Designing a nanobody against an XRE family transcriptional regulator

The site on this XRE family transcriptional regulator poses a mixed chemical problem. Small alanine and threonine side chains and a leucine, all on helices, lie beside a loop bearing two acidic residues, so a binder must cover modest nonpolar patches without stranding the polar groups next to them. All structures and outcomes here are model predictions, and experiments might show different effects on binding.

Target sequence: MTTSSRVKALLELTETDQNTFAAAFGMTTPQAMNNKLRRDSWSARDLAKAAALCGAKLAFILPDGSQLILAPDEE

Starting nanobody (VHH): QVQLVESGGGPVEAGGSLRLSCAASGRTSSIWLLAWFRQAPGKEREFLSVLFPQVDSTSIADSVKGRFTMSRDPAKITVYLQMNGLKPEDTAVYYCAALSLGGRLNAFDSSTYADWGQGTQVTVSS

Folding the sequences together gives this model.
Amino acid sequence: MTTSSRVKALLELTETDQNTFAAAFGMTTPQAMNNKLRRDSWSARDLAKAAALCGAKLAFILPDGSQLILAPDEE
Amino acid sequence: QVQLVESGGGPVEAGGSLRLSCAASGRTSSIWLLAWFRQAPGKEREFLSVLFPQVDSTSIADSVKGRFTMSRDPAKITVYLQMNGLKPEDTAVYYCAALSLGGRLNAFDSSTYADWGQGTQVTVSS
């Protein structure tokens, strides 16, 4: 199971258009996003951005079921 | 719902510049994306630019890249479209639109945007 496969599932489940998603990452071509998916080159910052764009959250799930949320920005 | 009000349109000579504004009010916390579209007579609405507030980035359509830029007022829910090097083919009604989370998230498809302004006419004379 790759991180890219999880990102694709996120887009599917949230009905997020892949070209819209790519644009949010500053990518101007479908090829650039396809390359990122193929290389599976997702940083924690990338994943927090991906979640935020799609209305989801990136989190650690602790043994007691509680969550530690990782947000893309700090103000 | 969200109310959107465009301003800054009008007549301009070819080569000139205009700055359009879009002010949002109402339930602005529901705004997921803000975008500019335009519609020339007899044509479908054309995507121009979008702001992604969640990641503080913008995207500009290739057809106007280098001439148009999108920005926002950091203190307000107001976005701008700066238009330089205007051409007669830029003549259109320019619309601001807001996309809300909860449906299909496609910034480029006008049908996904729930709230629209009334539009502002830009007329570029040769």

Numbering runs sequentially along each chain and follows no antibody scheme. In the starting model, the binder's CDR1 places W32 against target L53 and G55. In CDR2, F52 spans target T20, A23, A24 and L53, while Q54 meets target A52 and V55 meets target K49. CDR3 residues 105 to 108 run along target residues 15 to 20. Each step makes replacements in the parent, the best design so far, and is compared with it.

Step 1, S59G + N106M, is predicted to destabilize the complex strongly. The variant has no reliable pose, so only the parent's contacts offer clues. S59 in CDR2 just grazes target A23, and N106 in CDR3 rests against target D17. Methionine puts a nonpolar chain beside that acid and glycine may loosen CDR2, and either could be responsible.

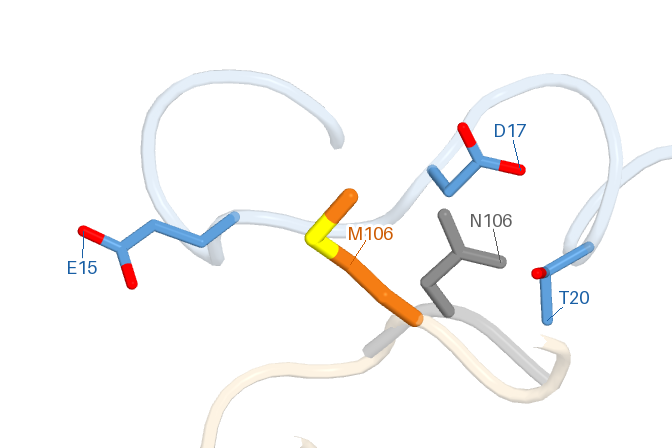
N106M near target E15, D17 and T20, with the old side chain gray, the new one orange and target residues blue. Dashes in these pictures mark polar contacts in a single prediction; only those that persist from model to model count as bonds in the text.

Step 2 makes A107S + F108P in CDR3, and the prediction is a much less stable complex. In the parent, A107 lies against target T20 and hydrogen bonds to it through its own backbone, while F108 covers target N19 and T20. Serine adds polarity and proline removes the aromatic ring, but with no dependable pose their effects cannot be separated.

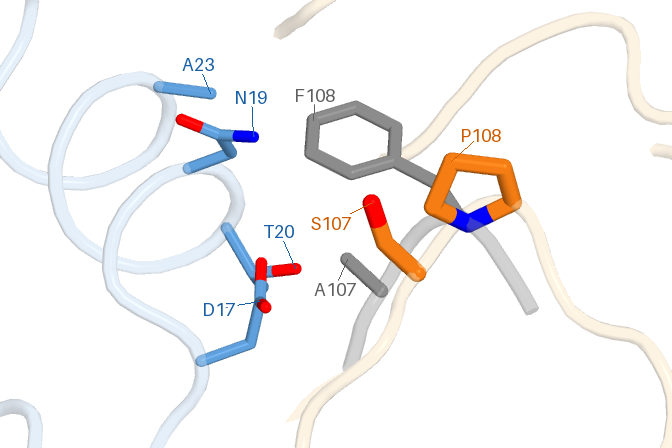
A107S and F108P beside target D17, N19, T20 and A23.

Step 3, S59D + R104N, is predicted to destabilize the complex severely. The original residues only brush the target, S59 at A23 and R104 at E15, and the variant cannot be placed with confidence. Such light contacts explain little, although adding an acid and removing a base may be unfavorable near an acidic loop.

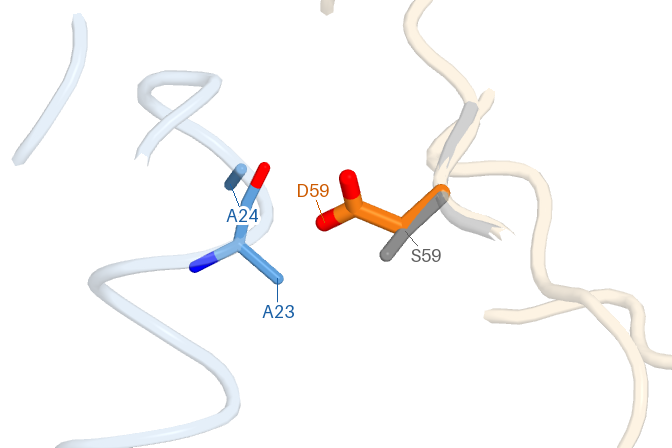
S59D, laid onto the parent's pose, near target A23 and A24.

With F52Q + S59Y + L101T, step 4 brings a large predicted loss of stability. No clear pose emerges. Glutamine substitutes a polar amide for the ring that covers target T20, A23, A24 and L53, a plausible cause. However, tyrosine also adds bulk near target A23, and threonine shortens the CDR3 side chain that meets target G55.

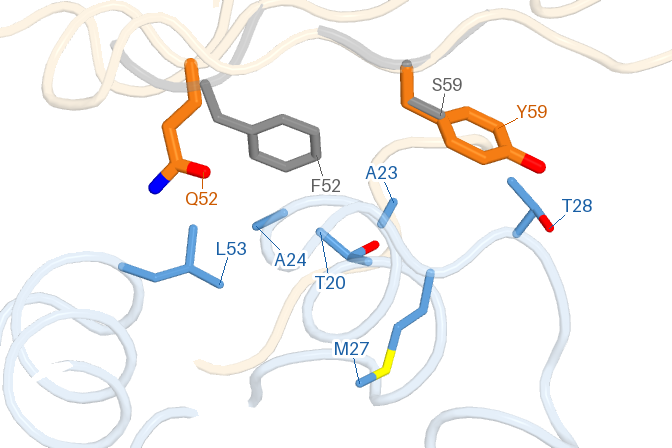
F52Q and S59Y, laid onto the parent's pose, with target T20, A23, A24 and L53 among the residues drawn.

Step 5, S57V + L105S, is predicted to leave the complex far less stable. The parent's S57 hydrogen bonds to the backbone of target A24, which a valine side chain cannot do. L105 pairs its backbone with those of target E15 and D17 and leans on target T16. Serine could keep the pairing but offers little nonpolar cover, and the model settles on no pose to check this against.

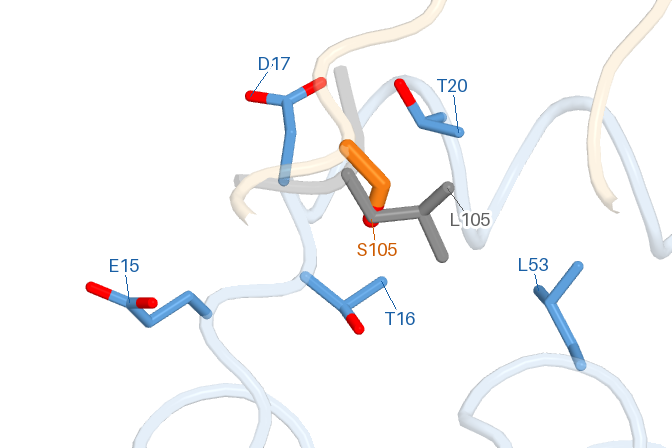
L105S, laid onto the parent's pose, near target E15, T16, D17, T20 and L53.

Step 6, L105I + F108P, is predicted to destabilize the complex. Isoleucine keeps the backbone bonds to target E15 and D17 and the contact with T16, and also reaches target C54, while binder V55 gains target L53. Proline, however, loses target N19 and only skims T20, making the missing ring the likelier cause. Since F108P retains a pose here, it may not account for all the damage in step 2.

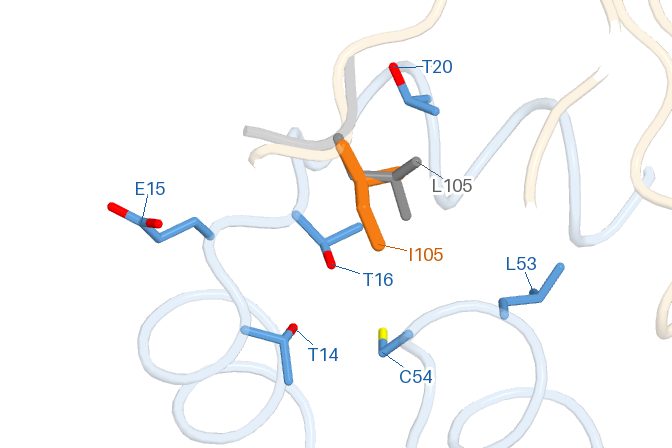
L105I among target T14, E15, T16, T20, L53 and C54.

For step 7, F52Y + N106Y, the model predicts strong destabilization. The variant finds no convincing pose. One tyrosine brings a hydroxyl to the largely nonpolar patch around target A24 and L53, where it may lack a partner. The other puts a large ring where a small amide meets target D17.

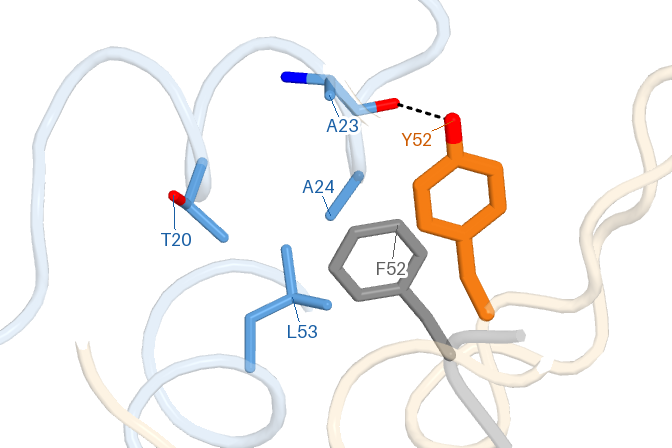
F52Y beside target T20, A23, A24 and L53.

Step 8, S57T + S100R + T112V, is predicted to leave stability about the same. Threonine rests on target A24 but loses the serine's hydrogen bond, and binder L105 picks up target L53. Positions 100 and 112 in CDR3 make no lasting target contact before or after. The hydrogen bond therefore seems dispensable when other contacts compensate. The starting design remains the parent.

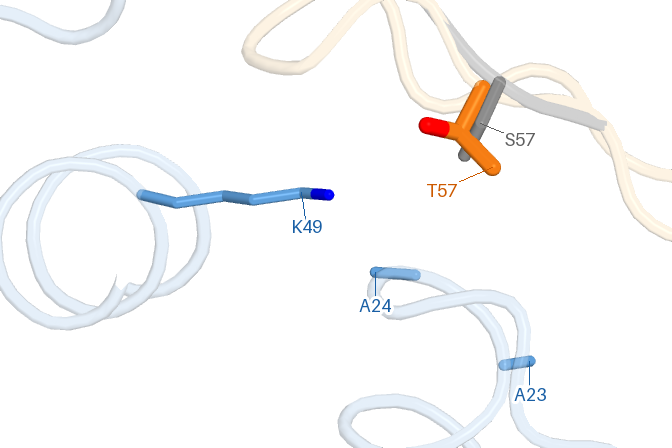
S57T near target A23, A24 and K49.

Step 9 combines F52Y + S57A + L101P and is predicted to destabilize the complex greatly. The pose is again uncertain. Alanine removes the hydroxyl that bonds to target A24, and proline replaces the leucine lying against target G55. Both variants carrying F52Y fare badly, which casts suspicion on it, though neither tests it alone.

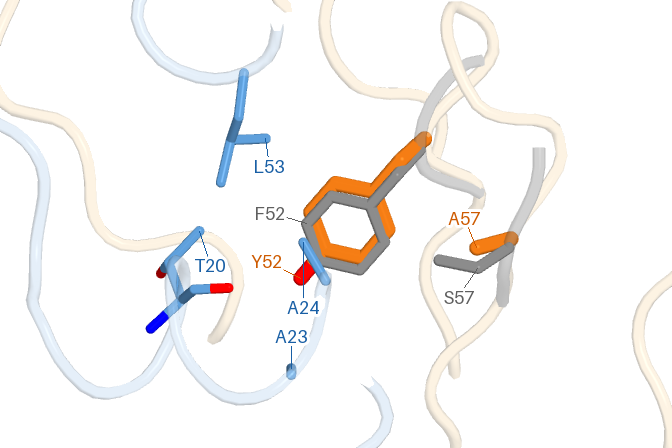
F52Y and S57A, laid onto the parent's pose, near target T20, A23, A24 and L53.

Step 10, W32L + T112V, is predicted to stabilize the complex. Leucine keeps the contact with target G55 but gives up the tryptophan's packing and hydrogen bond at target L53, so the contacts do not explain the gain. Position 112 stays clear of the target, and T112V also appears in the neutral step 8. That points tentatively to W32L, perhaps because a smaller side chain lets the loops settle more easily. Both replacements enter the new parent.

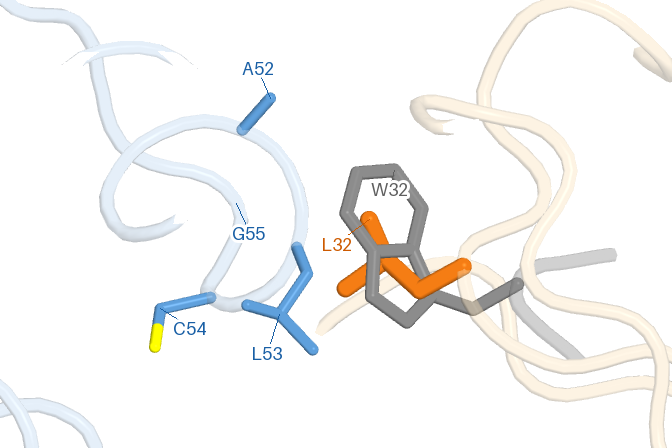
W32L beside target A52, L53, C54 and G55.

A large predicted destabilization follows in step 11, from L32I + S57A + F108L. The model yields no trustworthy pose. Isoleucine changes the branching next to target G55, alanine cannot make the side-chain hydrogen bond to target A24, and leucine lacks the flat face that F108 presents to target N19 and T20. Any of these could contribute.

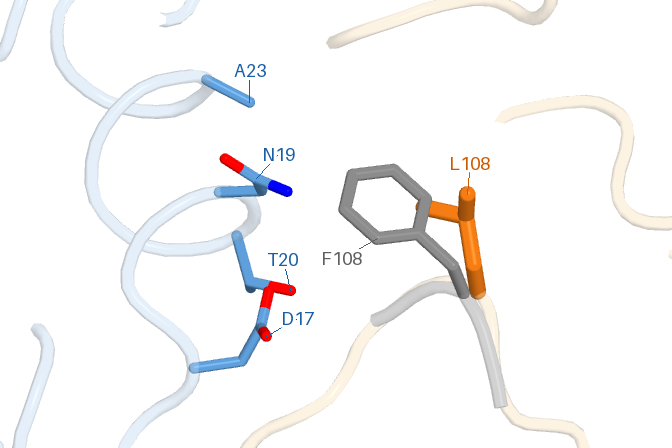
F108L near target D17, N19, T20 and A23.

Step 12, V55Y + F108T, is predicted to destabilize the complex sharply. Its binding geometry is unresolved. Tyrosine may be too large where valine meets target K49, and threonine offers much less surface to target N19 and T20. Every variant so far that gives up F108 ranks below its parent, always with other replacements present.

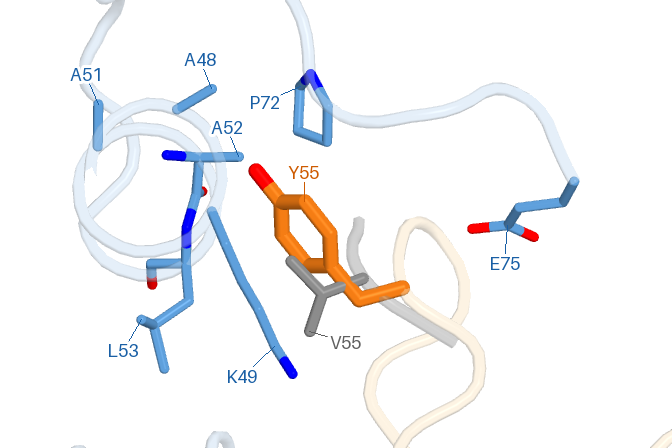
V55Y, laid onto the parent's pose, with target K49, A52, L53 and P72 among the residues drawn.

In step 13, F52T + P53L + L105D makes the predicted complex much less stable. No firm pose is found. Threonine strips away the ring at position 52, and aspartate replaces a leucine touching target T16 and C54, putting negative charge near target E15 and D17. Binder P53 has no persistent target contact, but its replacement could reshape CDR2.

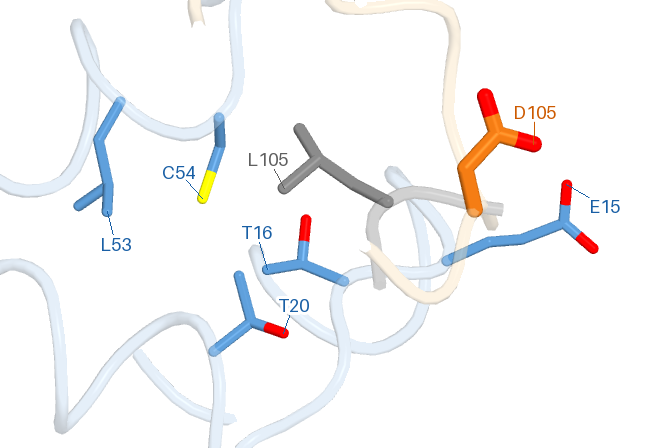
L105D, laid onto the parent's pose, near target E15, T16, T20, L53 and C54.

Step 14, D56G + L101P, is predicted to stabilize the complex. D56 in CDR2 only grazes target E75, L101 has no regular target contact in this parent, and neither new residue gains one. Removing an acid near another acid may relieve repulsion, and glycine and proline may favor useful loop shapes. The result also suggests that L101P is not the main problem in step 9, although the parent differs. Both replacements are carried forward.

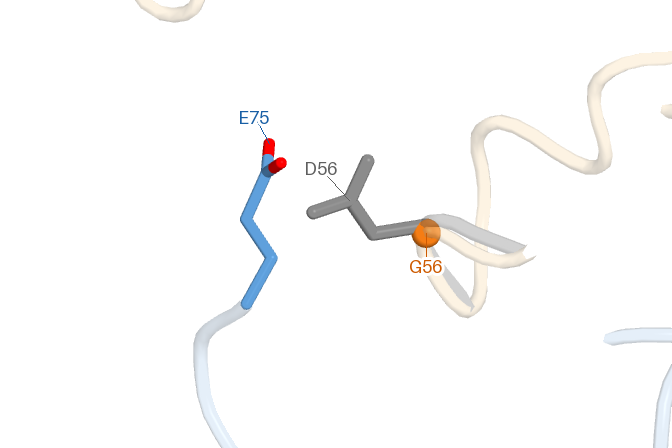
D56G near target E75.

For P53S + V55I + S100P, in step 15, the prediction is a more stable complex. Isoleucine keeps the valine's contact with target K49 and extends to target A24, so its extra carbon plausibly fills a small nonpolar gap. Binder positions 53 and 100 have no sustained target contact before or after, but moving prolines can change loop shape, so V55I cannot take sole credit. All three join the parent.

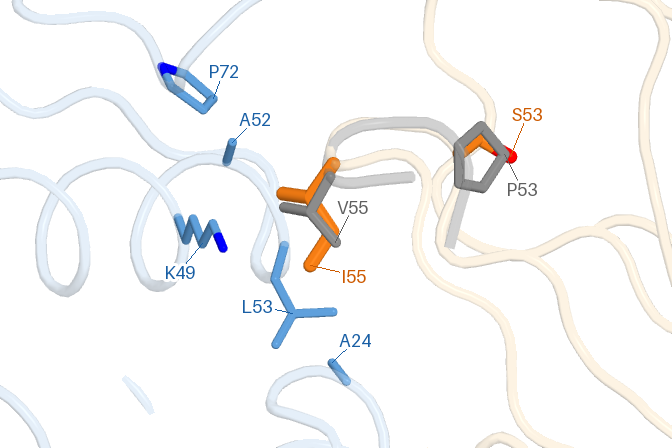
V55I and P53S near target A24, K49, A52, L53 and P72.

Step 16, R104F + L105F, is predicted to destabilize the complex strongly. The contacts barely account for this: F104 still lies against target E15, and F105 keeps the backbone bonds to target E15 and D17 and the packing on T16 and T20 while adding target L53. Losing the positive charge beside the glutamate may be costly, or the larger ring at 105 may crowd the site.

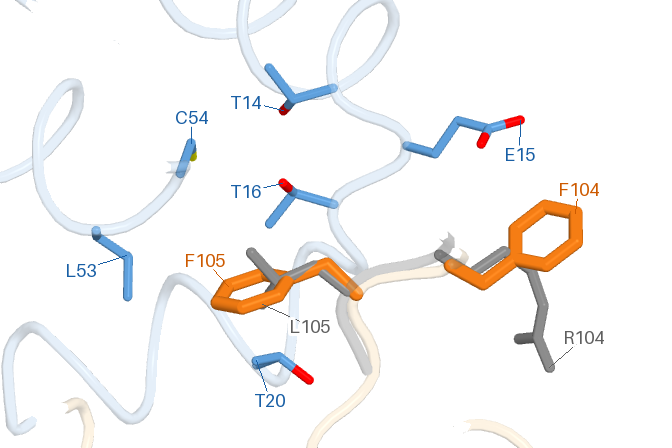
R104F and L105F among target T14, E15, T16, T20, L53 and C54.

The best design is the one from step 15, carrying W32L + P53S + V55I + D56G + S100P + L101P + T112V. It has a confidently modelled interface and is predicted to form a far more stable complex than the starting nanobody.

Final sequence: QVQLVESGGGPVEAGGSLRLSCAASGRTSSILLLAWFRQAPGKEREFLSVLFSQIGSTSIADSVKGRFTMSRDPAKITVYLQMNGLKPEDTAVYYCAALPPGGRLNAFDSSVYADWGQGTQVTVSS

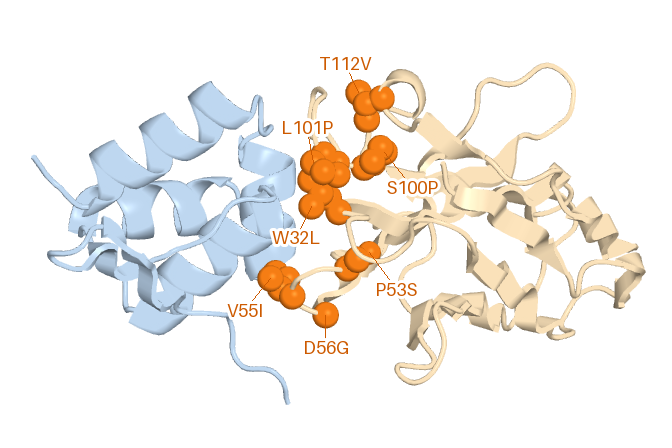
The whole final complex, with the target pale blue, the binder pale orange and side chains that differ from the start as orange spheres.

For this target, the predictions favor an interface carried by binder F52 and residues 105 to 108, although no replacement is tested alone. Position 52 suits a nonpolar aromatic ring over target T20, A23, A24 and L53, and position 108 suits another over target N19 and T20. Leucine at 105 supplies nonpolar packing while its backbone pairs with target E15 and D17. Beside it, the favored designs keep a basic R104 near target E15, a small polar N106 at target D17 and a compact A107 at target T20. Around this core, they use leucine at 32, isoleucine at 55 and a small hydroxyl side chain at 57, and they accept proline at 100 and 101.

The predictions argue against polar replacements at 52 or 105, losing the ring at 108, added bulk at 55 on the scale of tyrosine or at 104 to 106, and extra negative charge near the target's acidic residues. Variants that alter S59 also fare poorly, for unclear reasons. The predicted gains come from keeping the core intact and adjusting the loops around it.